A tyrosine on one of the target's helices, touched by valine, methionine and proline side chains of the starting minibinder, marked the middle of the site. The target was a DUF4225 domain-containing protein from Enterobacterales. Nothing was tested at the bench: all structures and effects on binding came from a model.

Target sequence: MGTSAYSHLRYDLNNYIVELQRVATLAASFIIKDSIIRNEYLGEIDSSVRDYQSRFDAEMNPQKKMGIIEELKAELQLTQREYQMLRMKDRVIYAVTDVFEEHGVLKYAKVAGGVVGGGIEAWGGYRLSKLGKTLNLKAMRGVGIMLVAHGLNDVYESVSPLIYEHKEAGILRKIYREAAKLAGFDDDAGDLAYSGVDFSLTLYAAIRMPVLTQNPNRLALKYLGDQPGTGKLFRHASNDFISKWASRNGAMKLYFTGSTLYKAKAMFIDDGYKFND

Starting binder, 65 residues: DDEAEKIIKKMTPKELVKLMPDLIPKFIKKAADDDDDDDDDDDIDTIFDALMMIMYYLLKHIFNR

A model of the two together, with the target as the first chain:
């Protein structure tokens, strides 16, 4: 049949849309804490809904209308499953993707050449601290906070010579220097501690930061390509995140290793850690 | 937000640089005291945004010189 079997197609479409919007609102309210990612997620859901409605309205063949409803149903079921899994708490979808990190870094990288490194460190640290809070990982949150502090201190130290006409140690470096003095060492030991912590934090972030990667086993992505609302922003942490090191190919791992060893030599063997104010 | 940016926009480069040593420890202290209170997250974000605005306007003064 018949026409009576197909008379409920609009009703079924509307019901699945309402349920998708309900689950998305729950996810946006309880799972996604970053307002930028939350707004993008809800925007992708809205775009998906409009796409389903437009395709349904344009399609004249009832069998193909049923196919569109089955696509929508599959997306709803996937979204419900991911929401339920993430609600079990301990693996959170609040992911920093390369796209969001790139956009955040680009915002500040367009400002000036002399402070770009410190600004990148601070922005990356901010994103890492929010990810650590969302994933309930205190160490990651602490590293993120320290990266913000070190990055902003680096910005201060880079800008202050242009304004004060001499090198001015930032407050964070002064704290490291005072701790070194209390332990019976000098300012150079404090500078070594500052630079050693900064290098270690940066290395941690460069290796351990979770990267959102496409899950190749997710049926909707395999079958439907880059369908909005299913792909990039709403992911289960255990299936869609890998360490940044694991995401690099062999050539990039070699390049990173060589670059890191060169930086370590310049900083700690060639005494680049010394501030010399 | 808009009120903080309005104030920061009018400040001289020397005034802006002098704010950073005060705000960085405030960020660290507030972030360390966070017990998953959403109000604390808003305070942390506010301090971070202020620091980013200071950096932006400092660099604008330097480049537009």
């Amino acid at each position: 049949m018949g026409t009576s079997a197909y008379s409920h197609l609009r009703y079924d479409l509307n019901n699945y849309i309402v349920e998708l919007q309900r689950v998305a609102t729950l996810a946006a309210s309880f799972i996604i804490k970053d307002s930028i990612i939350r707004n993008e997620y809800l925007g992708e859901i809205d775009s998906s809904v409009r796409d389903y409605q437009s395709r349904f309205d344009a399609e004249m063949n009832p069998q193909k209308k049923m196919g569109i409803i089955e696509e929508l149903k599959a997306e709803l079921q996937l979204t419900q499953r991911e929401y339920q899994m993430l609600r079990m708490k301990d693996r959170v979808i609040y992911a920093v993707t390369d796209v969001f990190e790139e956009h955040g870094v680009l915002k500040y990288a367009k400002v000036a050449g002399g402070v770009v490194g410190g600004g990148i460190e601070a922005w990356g640290g901010y994103r890492l601290s929010k990810l650590g809070k969302t994933l309930n990982l205190k160490a990651m949150r602490g590293v993120g906070i320290m990266l913000v502090a070190h990055g902003l201190n680096d910005v201060y130290e880079s800008v202050s010579p242009l304004i004060y006409e001499h090198k001015e140690a930032g407050i964070l470096r002064k704290i490291y220097r005072e701790a070194a003095k209390l332990a019976g060492f000098d300012d150079d030991a404090g500078d070594l501690a500052y630079s050693g912590v900064d290098f270690s934090l940066t290395l941690y972030a460069a290796i351990r930061m979770p990267v959102l990667t496409q899950n190749p086993n997710r049926l909707a992505l395999k079958y439907l390509g880059d369908q909005p609302g299913t792909g990039k922003l709403f992911r289960h942490a255990s299936n869609d995140f890998i360490s940044k090191w694991a995401s690099r190919n062999g050539a990039m791992k070699l390049y990173f290793t060589g670059s890191t060893l060169y930086k370590a030599k310049a900083m700690f063997i060639d005494d680049g850690y010394k501030f010399n104010d | 937000d808009d009120e903080a940016e309005k104030i920061i926009k009018k400040m001289t480069p020397k005034e802006l640089v002098k704010l950073m040593p005060d705000l960085i420890p405030k960020f660290i202290k507030k972030a360390a005291d966070d017990d998953d209170d959403d109000d604390d997250d808003d305070d942390i974000d506010t301090i971070f945004d202020a620091l980013m605005m200071i950096m932006y306007y400092l660099l604008k003064h330097i480049f537009n010189r």

That tyrosine, Y156, lay in a largely hydrophobic surface covered by binder helices 2 and 3. Acidic binder residues in the connecting loop and early in helix 3 faced a basic patch formed by target K130, K133 and R141.

Trial 1 made I24->V in helix 2, where the isoleucine had rested against target L152 and I171. Predicted binding was weaker, and the starting design stayed the running best. The mutant could not be placed reliably on the target, so the idea that valine left a hydrophobic gap was only an inference.

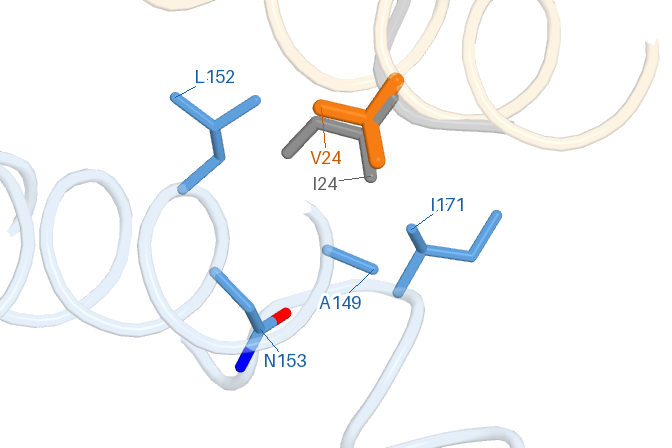
Binder I24->V beside target A149, L152, N153 and I171, with the old side chain gray, the new one orange and target residues blue. These views use one predicted model apiece and draw its polar contacts as dashes; only those that persist from model to model count as bonds in the text.

Trial 2 reversed a charge in helix 2 with K18->E; the lysine had only grazed target Y164. The calculation favored the mutation, and it was carried forward. The glutamate was just as peripheral, but binder K14 now leaned on Y164, suggesting an indirect benefit through the neighboring helical turn.

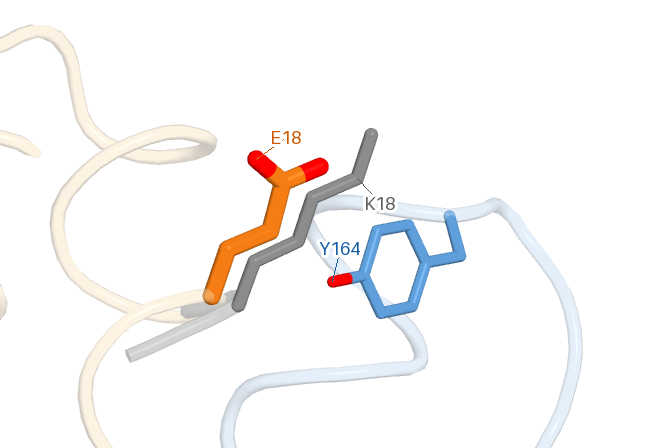
Binder K18->E beside target Y164.

In trial 3, D41->E lengthened a helix 3 aspartate that lay against target K133 and formed a salt bridge with it. This was predicted to strengthen binding and joined the running best. The glutamate formed salt bridges with target K130, K133 and R141, while binder D34 paired with target K138. The extra methylene probably helped it reach across the patch.

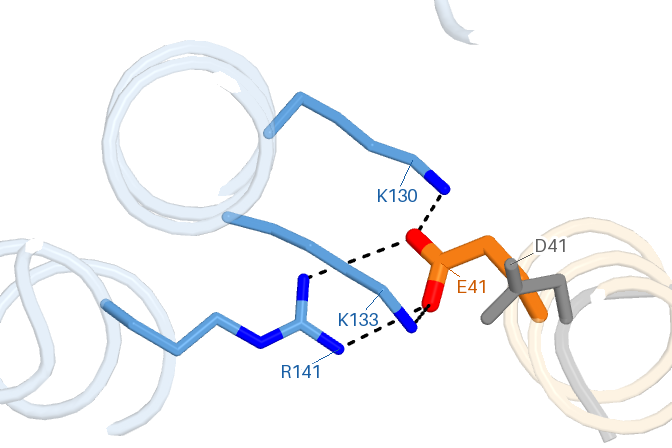
Binder D41->E with target K130, K133 and R141.

Trial 4 combined M20->W/D45->Y/L51->Y. On the target, the methionine had touched V155 and Y156, the leucine had met L152, and the aspartate had hydrogen-bonded to Y126 and paired with K130. The design was far inferior by the score and was dropped. No dependable bound arrangement emerged. Crowding by the rings or loss of the aspartate's polar contacts could have been responsible, but no single mutation could be blamed.

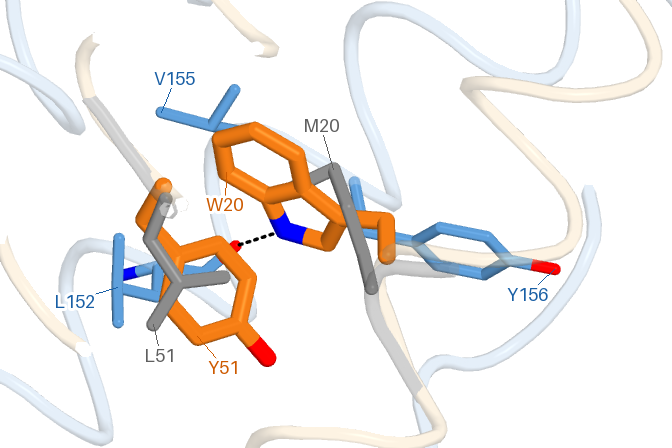
Binder M20->W/L51->Y with target L152, V155 and Y156.

Trial 5 introduced P13->W in helix 2, replacing a proline that scarcely reached target I163. By the model, this design was less likely to bind, so proline stayed. The tryptophan lay against target L162 and I163, and binder V17 gained target V159, but binder K14 and V17 both lost target Y164. The bulky ring may have shifted this end of the helix.

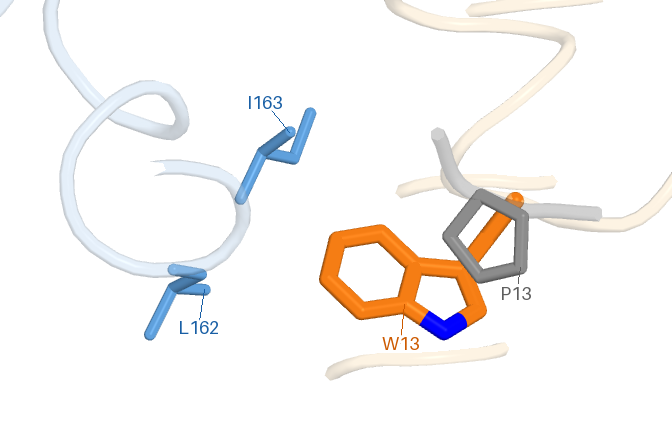
Binder P13->W near target L162 and I163.

Trial 6 made V17->L at a helix 2 position touching target Y156, I163 and Y164. Predicted binding was stronger, and this became the running best. Leucine kept those partners and added target V159 and S160, apparently filling space that the shorter valine had left open.

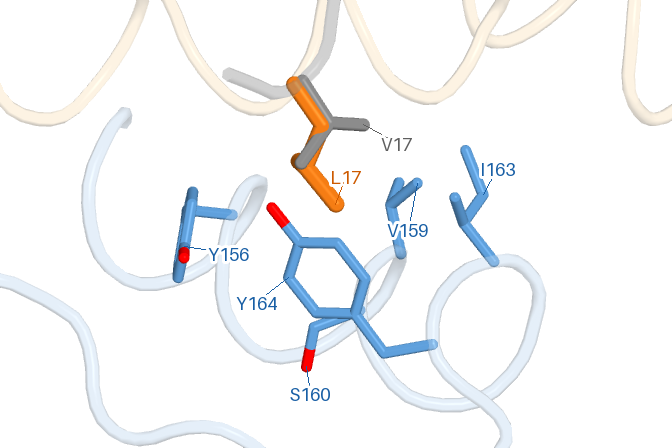
Binder V17->L among target Y156, V159, S160, I163 and Y164.

In trial 7, A31->V enlarged a helix 2 alanine that sat against target I145. The calculation strongly disfavored it, and alanine was retained. Valine still touched I145, but binder F27 lost that contact, while binder D34 gained salt bridges to target K133 and R141. A beta-branched side chain may have been too bulky here, or less suited to the helix.

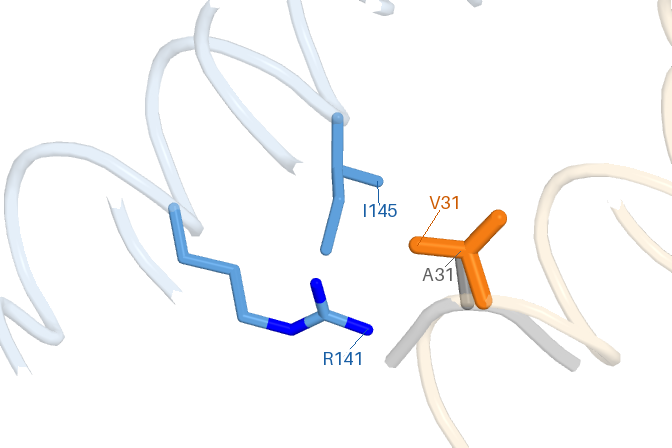
Binder A31->V beside target R141 and I145.

Trial 8, F27->Y, added a hydroxyl to a helix 2 ring lying on target I145 and V148. Predicted binding was essentially unchanged, and the running best stood. Tyrosine kept both partners, suggesting that the ring did the same job either way. A salt bridge between binder D36 and target K133 disappeared without evident cost.

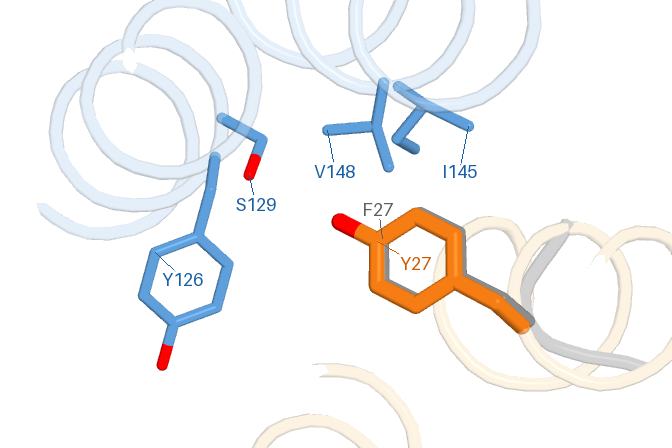
Binder F27->Y with target Y126, S129, I145 and V148.

Trial 9 applied D35->S/D36->N/F48->L. In the loop, D35 had no lasting partner and D36 paired with target K133; in helix 3, F48 touched target A122, Y126 and V148. The design was about level by the score and was not kept. S35 stayed free, N36 hydrogen-bonded to target K138, and L48 lost A122. Binder D42 and D45 gained salt bridges to K133, while binder E41 lost target K130 and binder I24 lost target A149. Gains and losses may have cancelled.

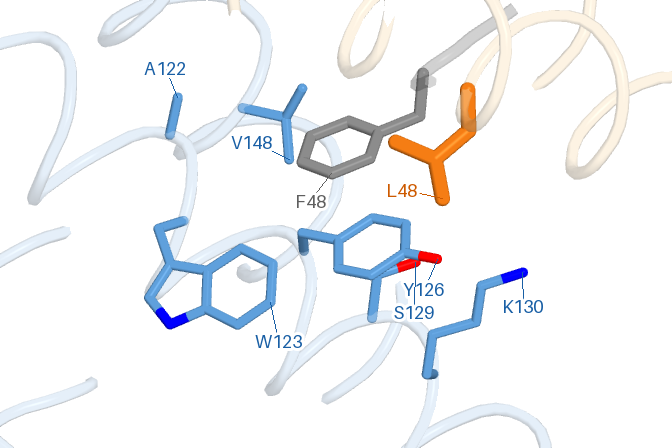
Binder F48->L with target residues including A122, Y126 and V148.

Trial 10 made E41->Y, replacing the glutamate that bridged target K130, K133 and R141. The mutation was predicted to weaken binding and was discarded. Tyrosine still lay along both lysines and hydrogen-bonded to target S129, but the position's salt bridges were gone, as was that between binder D36 and K133. A rigid ring perhaps suited this patch less than a flexible polar chain.

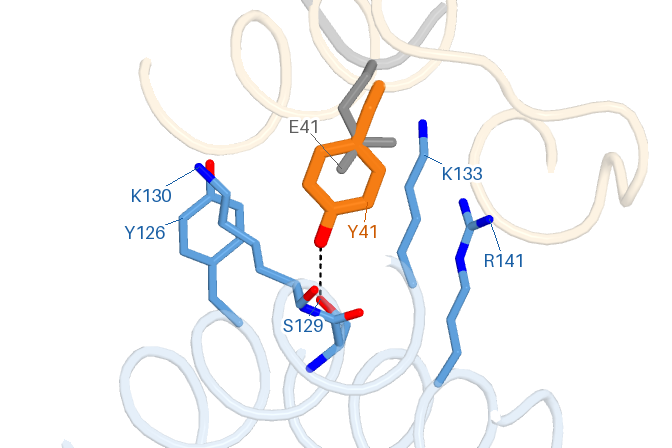
Binder E41->Y with target Y126, S129, K130, K133 and R141.

Trial 11, I62->V, trimmed a residue late in helix 3 that touched target V159 and L162. The calculation had no real preference, so the running best was unchanged. Valine only brushed those residues, which suggested that close contact here contributed little.

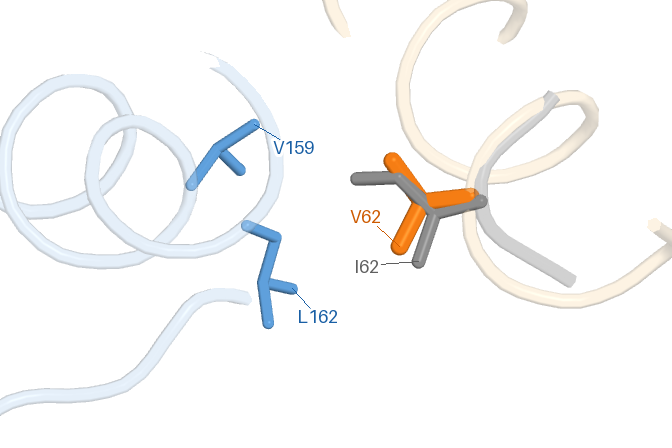
Binder I62->V beside target V159 and L162.

In trial 12, D34->E extended a loop aspartate in marginal contact with target K138. By the model, the design was about as likely to bind, and aspartate remained. Glutamate did form a salt bridge with K138, but an ion pair on a presumably mobile, solvated loop may have been worth little.

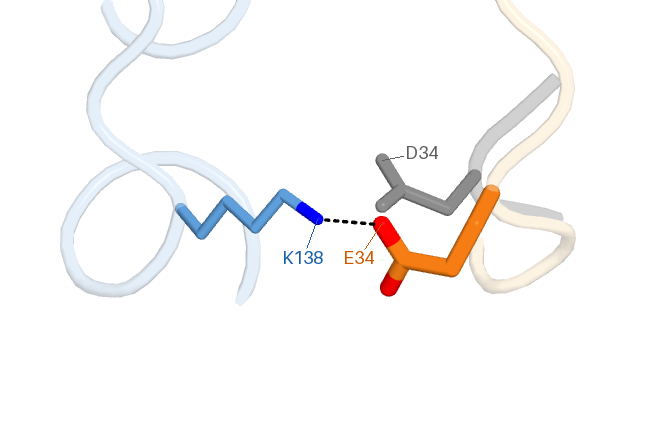
Binder D34->E beside target K138.

Trial 13 combined P21->Y/A32->L/I44->L. The proline had rested on target Y156, while the alanine and isoleucine had skimmed target I145 and R141, respectively. Predicted binding hardly moved, and none was adopted. Y21 kept Y156, added target G170 and I171, and hydrogen-bonded to target K174; L32 and L44 made little or no contact. Binder D34 gained salt bridges to target K133 and R141, and binder I24 lost target A149. The contacts did not explain the lack of a gain.

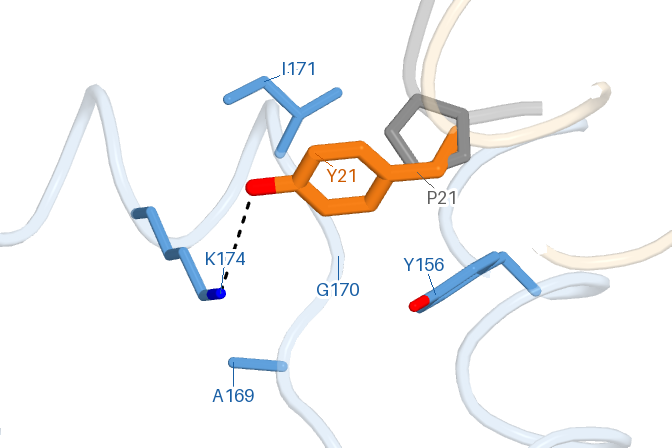
Binder P21->Y with target Y156, G170, I171 and K174.

Trial 14 made M55->V/H61->F/I62->V in helix 3. The methionine had touched target G119 and V155, the histidine had no consistent partner, and the isoleucine had met target V159 and L162. The design was superior by the score and became the running best. F61 settled against target V159 and I163, while V55 kept only V155 and V62 only L162. Binder E18 now hydrogen-bonded to target Y164, and binder F63 and R65 reached target V116 and L162, respectively. Wider hydrophobic coverage was a plausible reason. I62->V had been neutral alone, but the contributions within this set could not be separated.

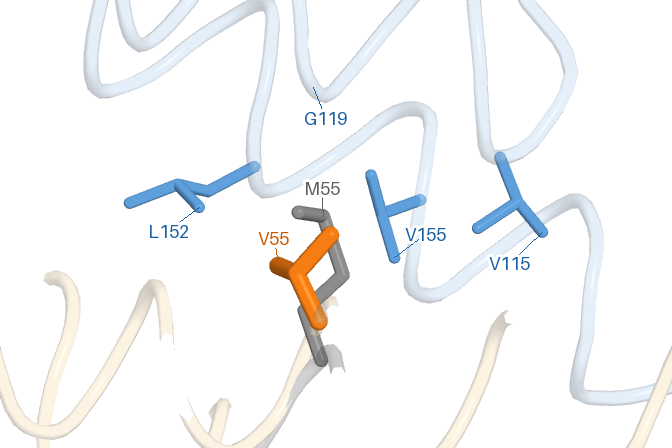
Binder M55->V with target V115, G119, L152 and V155.

Trial 15, E41->Q, put an amide in place of the carboxylate paired with target K130, K133 and R141. Predicted binding was about the same, and glutamate stayed. Glutamine made only a hydrogen bond to K133. Since it matched glutamate while aspartate and tyrosine fell short, reach and flexible polarity probably mattered more than charge.

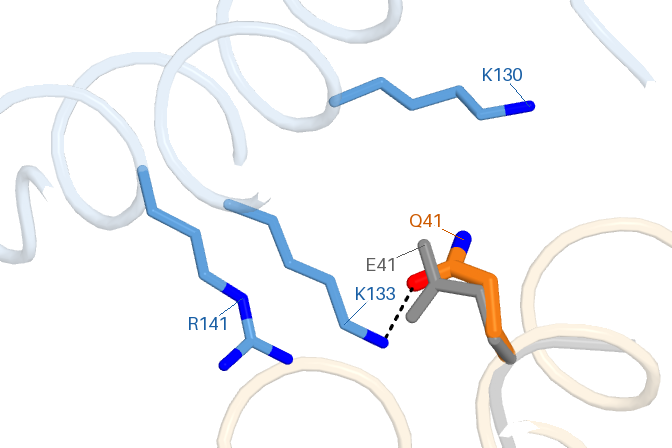
Binder E41->Q with target K130, K133 and R141.

The overall best was the design from trial 14, carrying V17->L/K18->E/D41->E/M55->V/H61->F/I62->V. Its predicted binding was far stronger than that of the start, and its interface was modelled with confidence.

Final binder: DDEAEKIIKKMTPKELLELMPDLIPKFIKKAADDDDDDDDEDDIDTIFDALMMIVYYLLKFVFNR

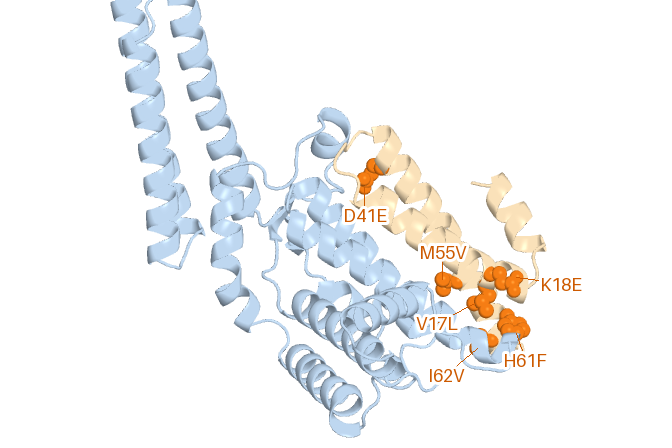
The final complex, with the target pale blue, the binder pale orange and side chains that differ from the start as orange spheres.

The predictions favored a binder with closely fitted hydrophobic side chains along two helices. Binder L17, M20, I24, F27 and A31 covered the target from I145 to Y164, alongside F48, L51, L58 and L59. Leucine beat valine at 17, isoleucine beat valine at 24, alanine was much preferred to valine at 31, and either phenylalanine or tyrosine served at 27. V55, F61 and V62 were favored as a set. At the polar margins, the model preferred glutamate over lysine at 18 and glutamate or glutamine at 41, with binder D45 retained against target Y126 and K130. It argued against tryptophan at 13, tyrosine at 41 and simultaneous aromatics at 20, 45 and 51, and gave little reward for extra salt bridges from the loop.